# Substitutions in an antibody Fv directed at a bacterial BLUF protein

The target is the BLUF domain-containing protein of Azovibrio restrictus.

Target sequence: MTTELIHLIYCSTATHEMSEAELLALLAVARAQNPLLRLTGMLLYGGGVFLQVLEGPAASVDMLYKKLERDPRHHSLFLLEREPIRERSFPDWSMGFHYVDTNSPAGADFAGAFSLRQPGQGLDKPDIRPGIALEILRQFARSQR

Starting Fv, with heavy (H:) and light (L:) chains each numbered sequentially: VH: QVQLQESGPGLVAPSQSLSITCTVSGFSLSYHNVNWVRQPPGKGLEWLGMIQSLGSTNYNSALKSRLSISKDNSKSQVFLKMNSLHTDDTARYYCARARLSPAAYWGQGTTVTVSS VL: DIVLTQSPASLSASVGETVTITCRASGNVGLLNAWYQQKQGKSPQLLVYYTSNLADGVPSRFSGSGSGTQYSLKINSLQPDDFGSYYCQHIGNESTFGGGTKLEIK

Here is the predicted structure of the unmutated complex.
Amino acid sequence: MTTELIHLIYCSTATHEMSEAELLALLAVARAQNPLLRLTGMLLYGGGVFLQVLEGPAASVDMLYKKLERDPRHHSLFLLEREPIRERSFPDWSMGFHYVDTNSPAGADFAGAFSLRQPGQGLDKPDIRPGIALEILRQFARSQR
Amino acid sequence: QVQLQESGPGLVAPSQSLSITCTVSGFSLSYHNVNWVRQPPGKGLEWLGMIQSLGSTNYNSALKSRLSISKDNSKSQVFLKMNSLHTDDTARYYCARARLSPAAYWGQGTTVTVSS
Amino acid sequence: DIVLTQSPASLSASVGETVTITCRASGNVGLLNAWYQQKQGKSPQLLVYYTSNLADGVPSRFSGSGSGTQYSLKINSLQPDDFGSYYCQHIGNESTFGGGTKLEIK
């Protein structure tokens, strides 16, 4: 049995606009649970849309994704990528978080206005490793320009 | 080298069923989504559906009642079935692999003619 | 579901000109827009993904832009190899293509 390291990237639609308190509660659960499964990742949220990268052993990633498919806080899950990786992009993050500001001109769009408003925040944090997952997240953010 | 190849029946009578096989190489179906797209002669592209790497399927809602997509990961094959064919289903049928969701690798396509 | 209206349906242009093709969505598409080129008798080829990112090997004279319900593909300094058909796509659980734009030599 192999515990192949993979990443999984998906987007989804929230069932309602998430409040700050709801997002913090979601993140607290993920940050407590993910280390037990050797999961790391990054969650983007804005304008009712989630985009998430999960990294870890294939069995753990796939099990969490199956649970996410049944989670009533979102729907219309769309799997963007699931591939083997040699190293994690978010090794120090049990679940990183980036809020996409949908009220700015660059982030006014509904489906993934991925704004990097400040250097060193979100996707610019210095402990994030280069890789295709980070490039995907940044490409979404750059498409607002 | 990523390759996809469609294999279909060529000519099919109306009211019959269409079965097309997409054989892939250079990648694993357990890691990648595969899309089905068709193009009637002289017309544009029409998305039919996809099968995700973990097995979930999504279909064009206008065609959903007639479509079924399945796969066999061990044989590196994806299958498209369409029932109750009409002459309007005459088209070139493609399978395509998405790397980042948009289809980056396409098969050559296989032409299916629906005619009596 | 999302309907994509692509315009113009047909466009004539000369080598060296700059052209723009537009794609309008019936609902908000966000960043999940792509563009394809198809030459006669060939399979489609990805040009642009996530609205503005060029696919590998695509020349920088191609560019995509847009947000919300309106998206554009711009081709600067047309080359002979650029004539053919172009399609926009909304990508999601149910994807859709625009009706296409045929770019012909004038």
């Amino acid at each position: 049995m192999t515990t192949e390291l993979i990443h999984l990237i998906y987007c989804s639609t929230a069932t309602h606009e998430m409040s700050e308190a709801e997002l913090l509660a979601l993140l607290a659960v993920a940050r407590a649970q993910n280390p037990l499964l050797r999961l790391t990742g990054m969650l983007l949220y804005g304008g009712g849309v989630f985009l998430q990268v999960l990294e870890g052993p294939a069995a753990s990633v796939d099990m969490l994704y199956k649970k996410l498919e049944r989670d009533p806080r979102h729907h219309s899950l769309f799997l963007l990528e699931r591939e083997p990786i040699r190293e994690r992009s978010f090794p120090d993050w049990s679940m990183g978080f980036h809020y996409v500001d949908t009220n700015s001109p660059a982030g006014a769009d509904f489906a993934g206005a991925f704004s990097l408003r400040q250097p060193g925040q979100g996707l610019d944090k210095p402990d994030i490793r280069p890789g295709i997952a980070l490039e995907i997240l940044r490409q979404f953010a750059r498409s607002q320009r | 080298q990523v390759q996809l190849q469609e294999s279909g029946p060529g000519l099919v009578a109306p009211s019959q069923s269409l079965s097309i096989t997409c054989t892939v190489s250079g990648f694993s179906l357990s890691y990648h989504n595969v899309n089905w797209v068709r193009q009637p002669p002289g017309k544009g592209l029409e998305w039919l559906g996809m099968i995700q790497s973990l097995g979930s399927t999504n279909y064009n809602s206008a065609l959903k009642s007639r479509l079924s997509i399945s796969k066999d990961n061990s044989k590196s094959q994806v299958f498209l079935k369409m029932n109750s064919l009409h002459t309007d289903d005459t088209a070139r049928y493609y399978c395509a692999r998405a790397r980042l969701s948009p289809a980056a690798y396409w098969g050559q396509g296989t032409t299916v003619t629906v005619s009596s | 579901d999302i309907v994509l209206t692509q315009s113009p349906a047909s466009l004539s242009a000369s080598v060296g000109e700059t052209v723009t093709i537009t794609c309008r969505a019936s609902g908000n598409v966000g960043l999940l827009n792509a563009w394809y080129q198809q030459k006669q008798g060939k399979s489609p080829q990805l040009l642009v993904y996530y609205t503005s990112n060029l696919a590998d090997g695509v020349p920088s004279r191609f560019s995509g832009s847009g947000s919300g319900t309106q998206y554009s593909l711009k081709i600067n300094s047309l080359q002979p190899d650029d004539f053919g058909s172009y399609y926009c796509q909304h990508i999601g659980n149910e994807s859709t293509f625009g009706g296409g734009t045929k770019l012909e030599i004038k």

All structures and outcomes described here are computed predictions, and none has been tested experimentally.

## 1. H:S53->V

Substituting valine for this CDR-H2 serine leaves predicted binding about the same, so the starting design remains the parent sequence. The serine only grazes L79 and R82 of the target, whose residues are written without a prefix. The variant cannot be placed reliably, which leaves the valine's contacts unknown.

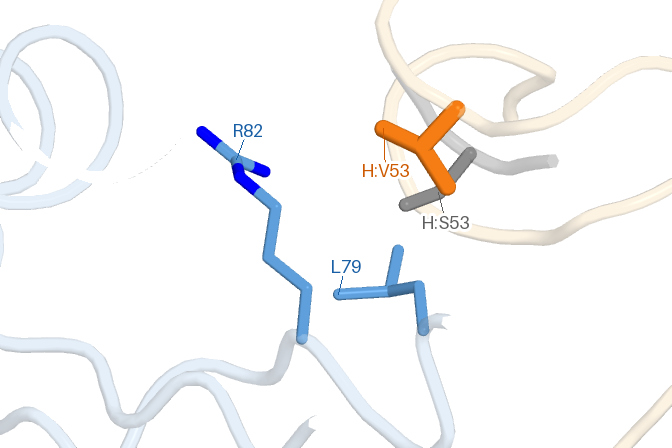
H:S53->V beside target L79 and R82, with the old side chain gray, the new one orange and target residues blue. Dashes in these pictures mark polar contacts in a single prediction; the text follows the consensus of the predictions, so the two can differ.

## 2. H:H32->K

With lysine at this CDR-H1 position, the modelled interface improves, and the substitution enters the parent sequence. The histidine's hydrogen bond to target E83 becomes a salt bridge. Lysine is more consistently charged than histidine, which probably makes it a better partner for the carboxylate.

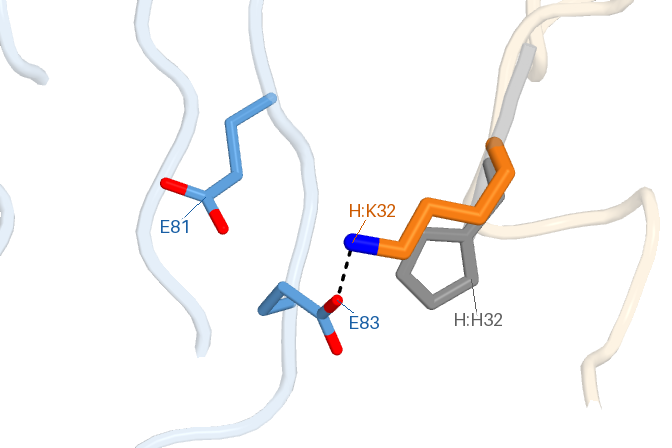
H:H32->K with target E81 and E83.

## 3. H:S101->G

Removing this CDR-H3 side chain makes predicted binding much stronger, and the glycine is carried forward. The serine brushes target E81, whereas glycine lies lightly against F78 and L80. Elsewhere, H:L100 gains packing against E81 and I136, and L:L31 against S143, while L:Y50 leaves I136. Glycine's small size or backbone freedom may let the loop seat its neighbouring leucine better.

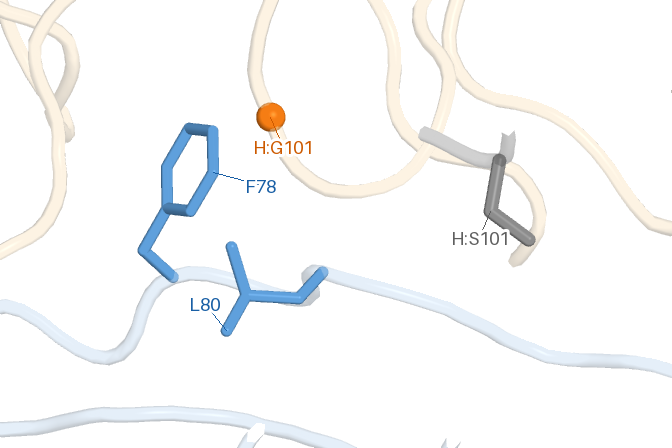
H:S101->G near target F78 and L80, with the old binder overlaid on the new pose.

## 4. H:Y31->R

The modelled interface deteriorates sharply when arginine replaces this CDR-H1 tyrosine, so the tyrosine stays. It hydrogen-bonds to target E4 and rests against R82 and P84. Arginine forms a salt bridge with E4 and keeps P84 but loses R82, while H:Q52 trades packing on L79 for a bond to its backbone. The salt bridge apparently cannot offset losing the ring and bringing positive charge near R82.

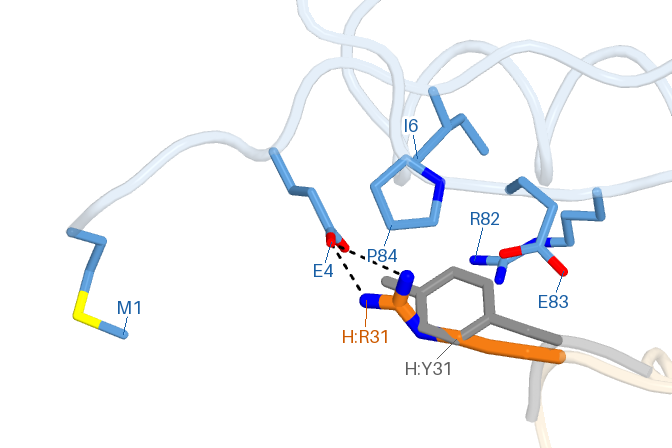
H:Y31->R among target residues including E4, R82 and P84.

## 5. L:G30->R

Arginine at this CDR-L1 position makes little difference to predicted binding and is not retained. Glycine has no persistent target contact, and although arginine reaches V49, the added packing brings no evident benefit.

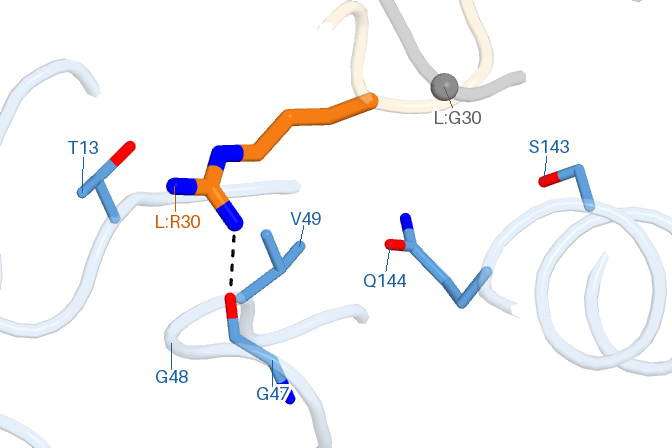
L:G30->R with target residues including V49, S143 and Q144.

## 6. H:M50->L

The modelled interface holds steady with leucine in place of this CDR-H2 methionine, and the parent sequence is unchanged. Both side chains lie against target F78, suggesting that either gives the ring an adequate hydrophobic partner.

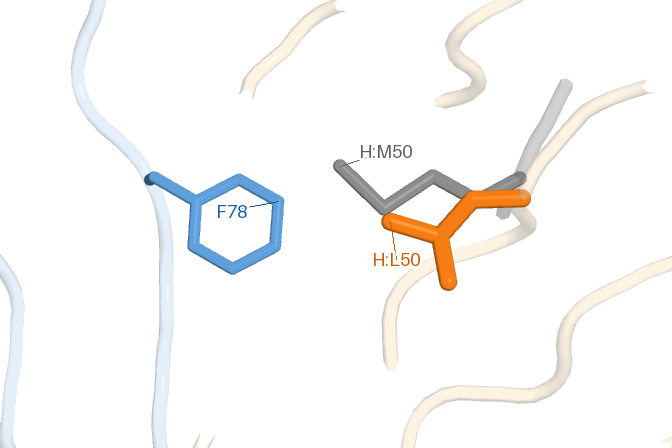
H:M50->L beside target F78.

## 7. L:G92->V

Predicted binding is essentially unaltered by this CDR-L3 substitution, which is set aside. A glancing contact with target F78 gives way to one with V49, and the binder shifts. H:W47 now meets F78, and H:Q52 hydrogen-bonds to Y65 and the L77 backbone. However, H:Y31 loses R82, L:L31 loses S143 and L:N53 loses Q139, so gains and losses may cancel.

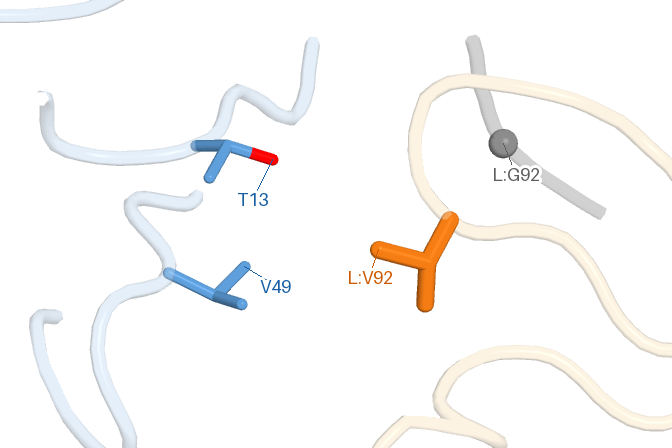
L:G92->V near target T13 and V49, with the old binder overlaid on the new pose.

## 8. H:L54->E

Glutamate at this CDR-H2 position gives much weaker predicted binding, and leucine is kept. The leucine nestles against target D62, Y65 and R82, and its backbone hydrogen-bonds to K66. A carboxylate near D62 could be repelled and costly to bury, but the variant has no dependable pose to support that explanation.

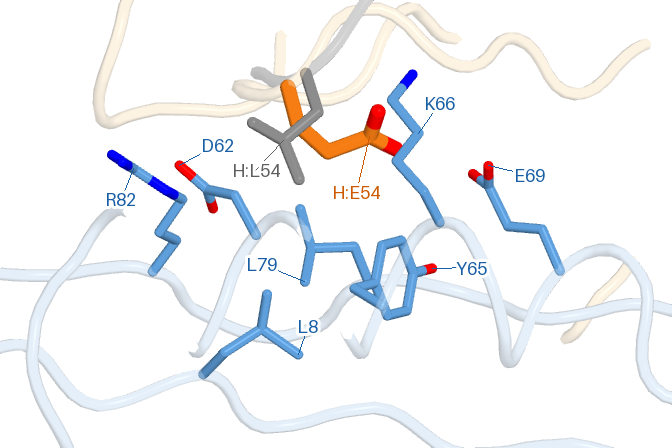
H:L54->E among target residues including D62, Y65, K66 and R82.

## 9. L:N53->R

This step in CDR-L2 leaves the modelled interface about as good as before, and asparagine remains. Its hydrogen bond to target Q139 is exchanged for a salt bridge between arginine and E135, apparently an interaction of similar value.

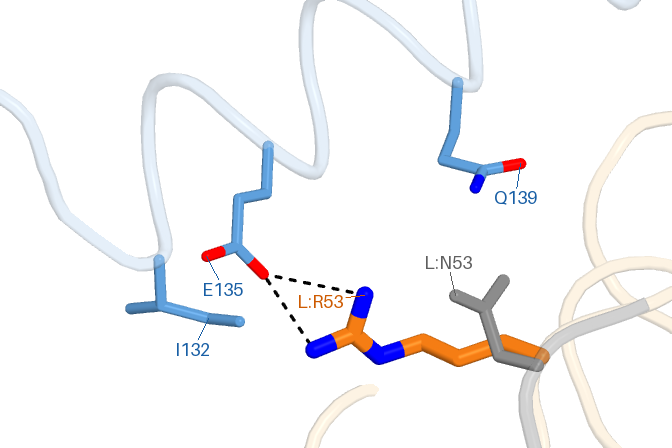
L:N53->R with target I132, E135 and Q139.

## 10. H:N33->L

Replacing this CDR-H1 asparagine with leucine causes the modelled interface to deteriorate severely, and the substitution is dropped. Asparagine hydrogen-bonds to the backbone of target L79, which a leucine side chain cannot do. Leucine instead leans on F78, and H:Q52 loses its packing against L79. A polar anchor to this strand seems to matter more than added hydrophobic contact.

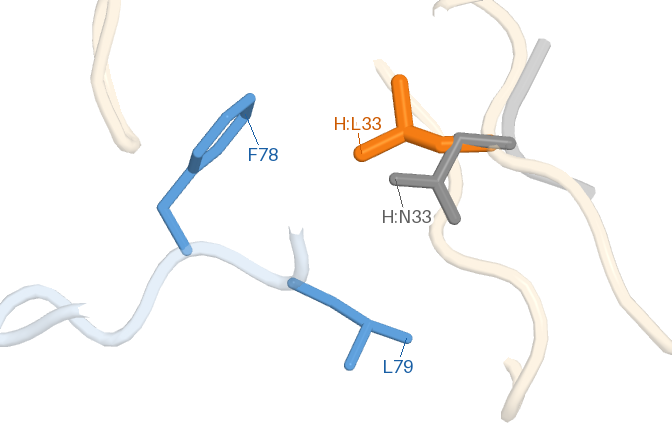
H:N33->L beside target F78 and L79.

## 11. L:G30->A

With alanine at this CDR-L1 position, predicted binding stays level, and the parent sequence keeps glycine. The added methyl group skims target S143 and Q144, where glycine has no lasting contact, but the touch is probably too light to matter.

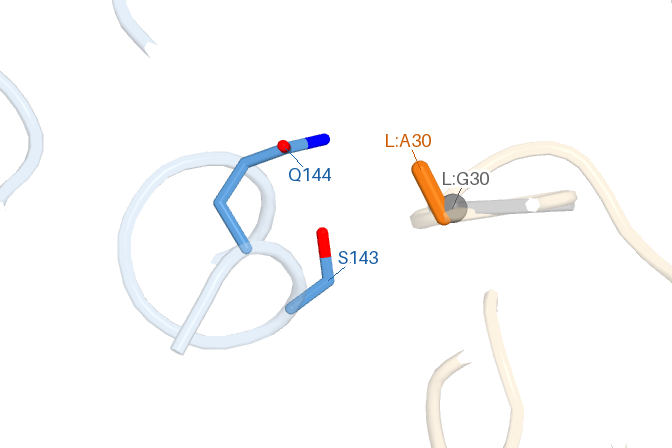
L:G30->A near target S143 and Q144.

## 12. H:G101->R

Predicted binding is far weaker with arginine at this CDR-H3 position, so glycine is retained. Where glycine grazes target F78 and L80, arginine presses against I132, the binder moves, and L:L32 loses its packing on L80. Together with glycine's advantage over serine, this suggests that the loop fits best with no side chain here.

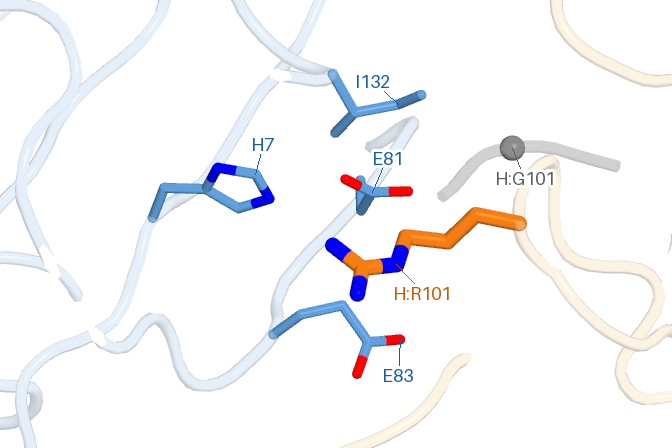
H:G101->R with target H7, E81, E83 and I132, with the old binder overlaid on the new pose.

## 13. L:G30->S

Serine in CDR-L1 has no appreciable effect on the modelled interface and is not adopted. Neither it nor glycine contacts the target consistently. Since arginine and alanine are also neutral, the position appears peripheral.

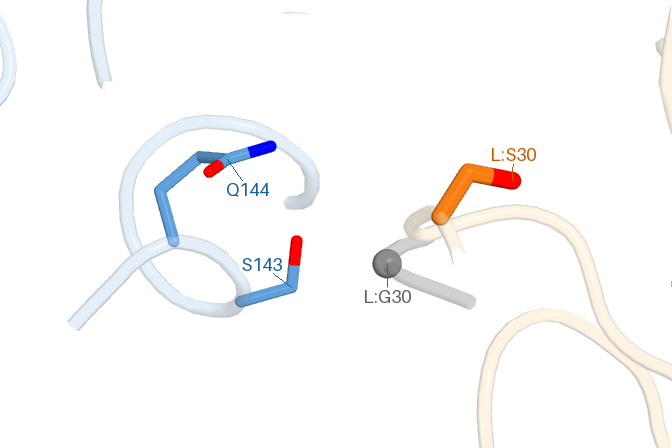
L:G30->S with target S143 and Q144.

## 14. H:L54->M

Methionine at this CDR-H2 position makes predicted binding weaker, and leucine again stays. Packing against target D62, Y65 and R82 persists, but the backbone hydrogen bond to K66 gives way to packing. H:Q52 also switches from packing on L79 to bonding with its backbone. Hydrophobicity alone seems insufficient, and leucine's branched, less flexible shape may fit better.

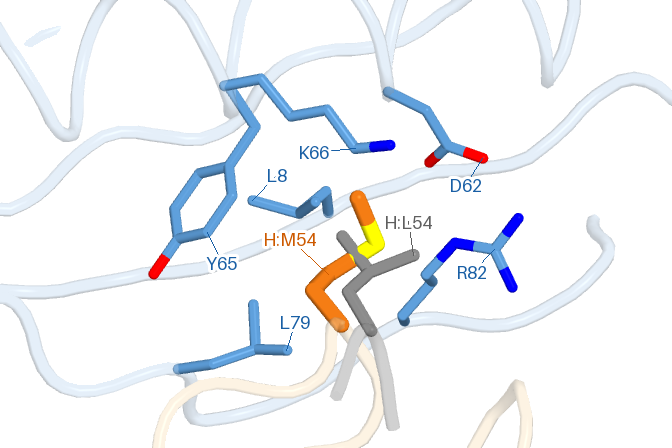
H:L54->M among target residues including D62, Y65, K66 and R82.

## 15. H:L100->W

The modelled interface deteriorates when this CDR-H3 leucine becomes tryptophan, leaving the parent sequence as it is. Both residues sit against target E81, I132 and I136, so the contacts do not explain the loss. The bulkier ring may be harder to accommodate.

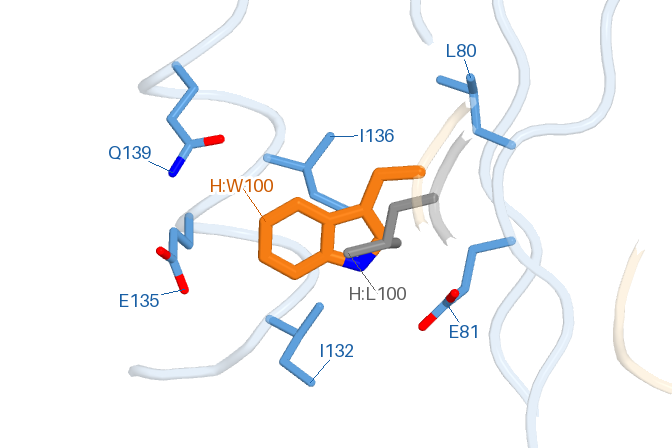
H:L100->W with target residues including E81, I132 and I136.

## 16. L:I91->L

Exchanging isoleucine for leucine in CDR-L3 gives stronger predicted binding, and the substitution joins the parent sequence. The residue's own contact with target F78 becomes lighter. L:L32 moves from L80 to F140, H:Q52 bonds to the L79 backbone instead of packing there, and H:L100 leaves I136. The benefit may lie in this rearrangement, although the H:Q52 switch also occurs in unfavourable steps and cannot explain it alone.

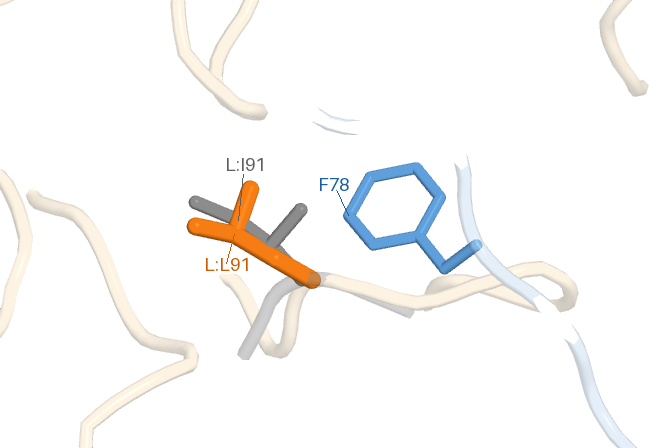
L:I91->L beside target F78.

## 17. L:G92->D

Predicted binding is weaker with aspartate at this CDR-L3 position, and glycine is kept. Both residues only brush target F78, but L:L32 abandons F140 for F78 and L80, and H:Q52 regains packing on L79. This partly reverses the preceding rearrangement, which may account for the loss. Valine is tolerated in an earlier parent sequence, so charge may matter more than size.

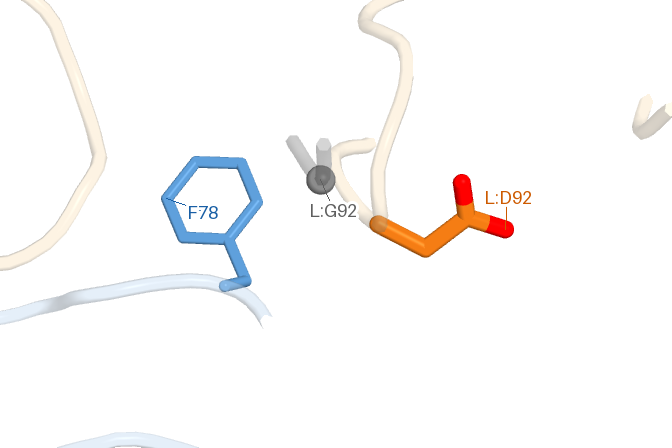
L:G92->D beside target F78.

## The resulting design and the target's preferences

The best design combines H:H32->K, H:S101->G and L:I91->L. Its predicted binding is much stronger than that of the starting Fv, and its interface is modelled with confidence.

Final sequence: VH: QVQLQESGPGLVAPSQSLSITCTVSGFSLSYKNVNWVRQPPGKGLEWLGMIQSLGSTNYNSALKSRLSISKDNSKSQVFLKMNSLHTDDTARYYCARARLGPAAYWGQGTTVTVSS VL: DIVLTQSPASLSASVGETVTITCRASGNVGLLNAWYQQKQGKSPQLLVYYTSNLADGVPSRFSGSGSGTQYSLKINSLQPDDFGSYYCQHLGNESTFGGGTKLEIK

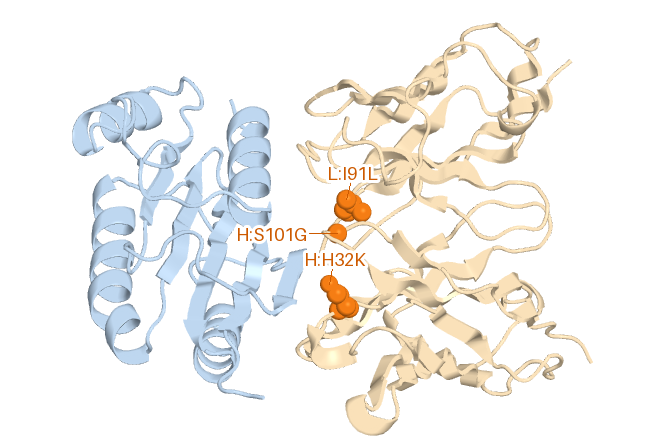
The final complex, with the target pale blue, the binder pale orange and side chains that differ from the start as orange spheres.

The predictions favour a binder that follows the target strand from F78 to P84 and hydrogen-bonds to its backbone. H:N33 and H:Q52 engage the L79 backbone, and the main chain of H:L100 pairs with that of L80. Further along, the preferred residues are an aromatic H:Y31 against R82 and P84 and a positive H:K32 opposite E83.

Around this strand, the models prefer moderately sized hydrophobic side chains: H:L54 against Y65, H:L100 against E81 and I132, methionine or leucine at H:50 against F78, and leucine at L:91. L:L31 and L:L32 cover F140, though neither is varied. Glycine is favoured at H:101, whereas L:30 and L:53 accept the substitutions tried without benefit.

The predictions argue against enlarging H:100 or H:101, replacing the polar H:N33 with leucine, or trading the H:Y31 ring for arginine. They also disfavour methionine at H:54 and acidic residues at H:54 or L:92.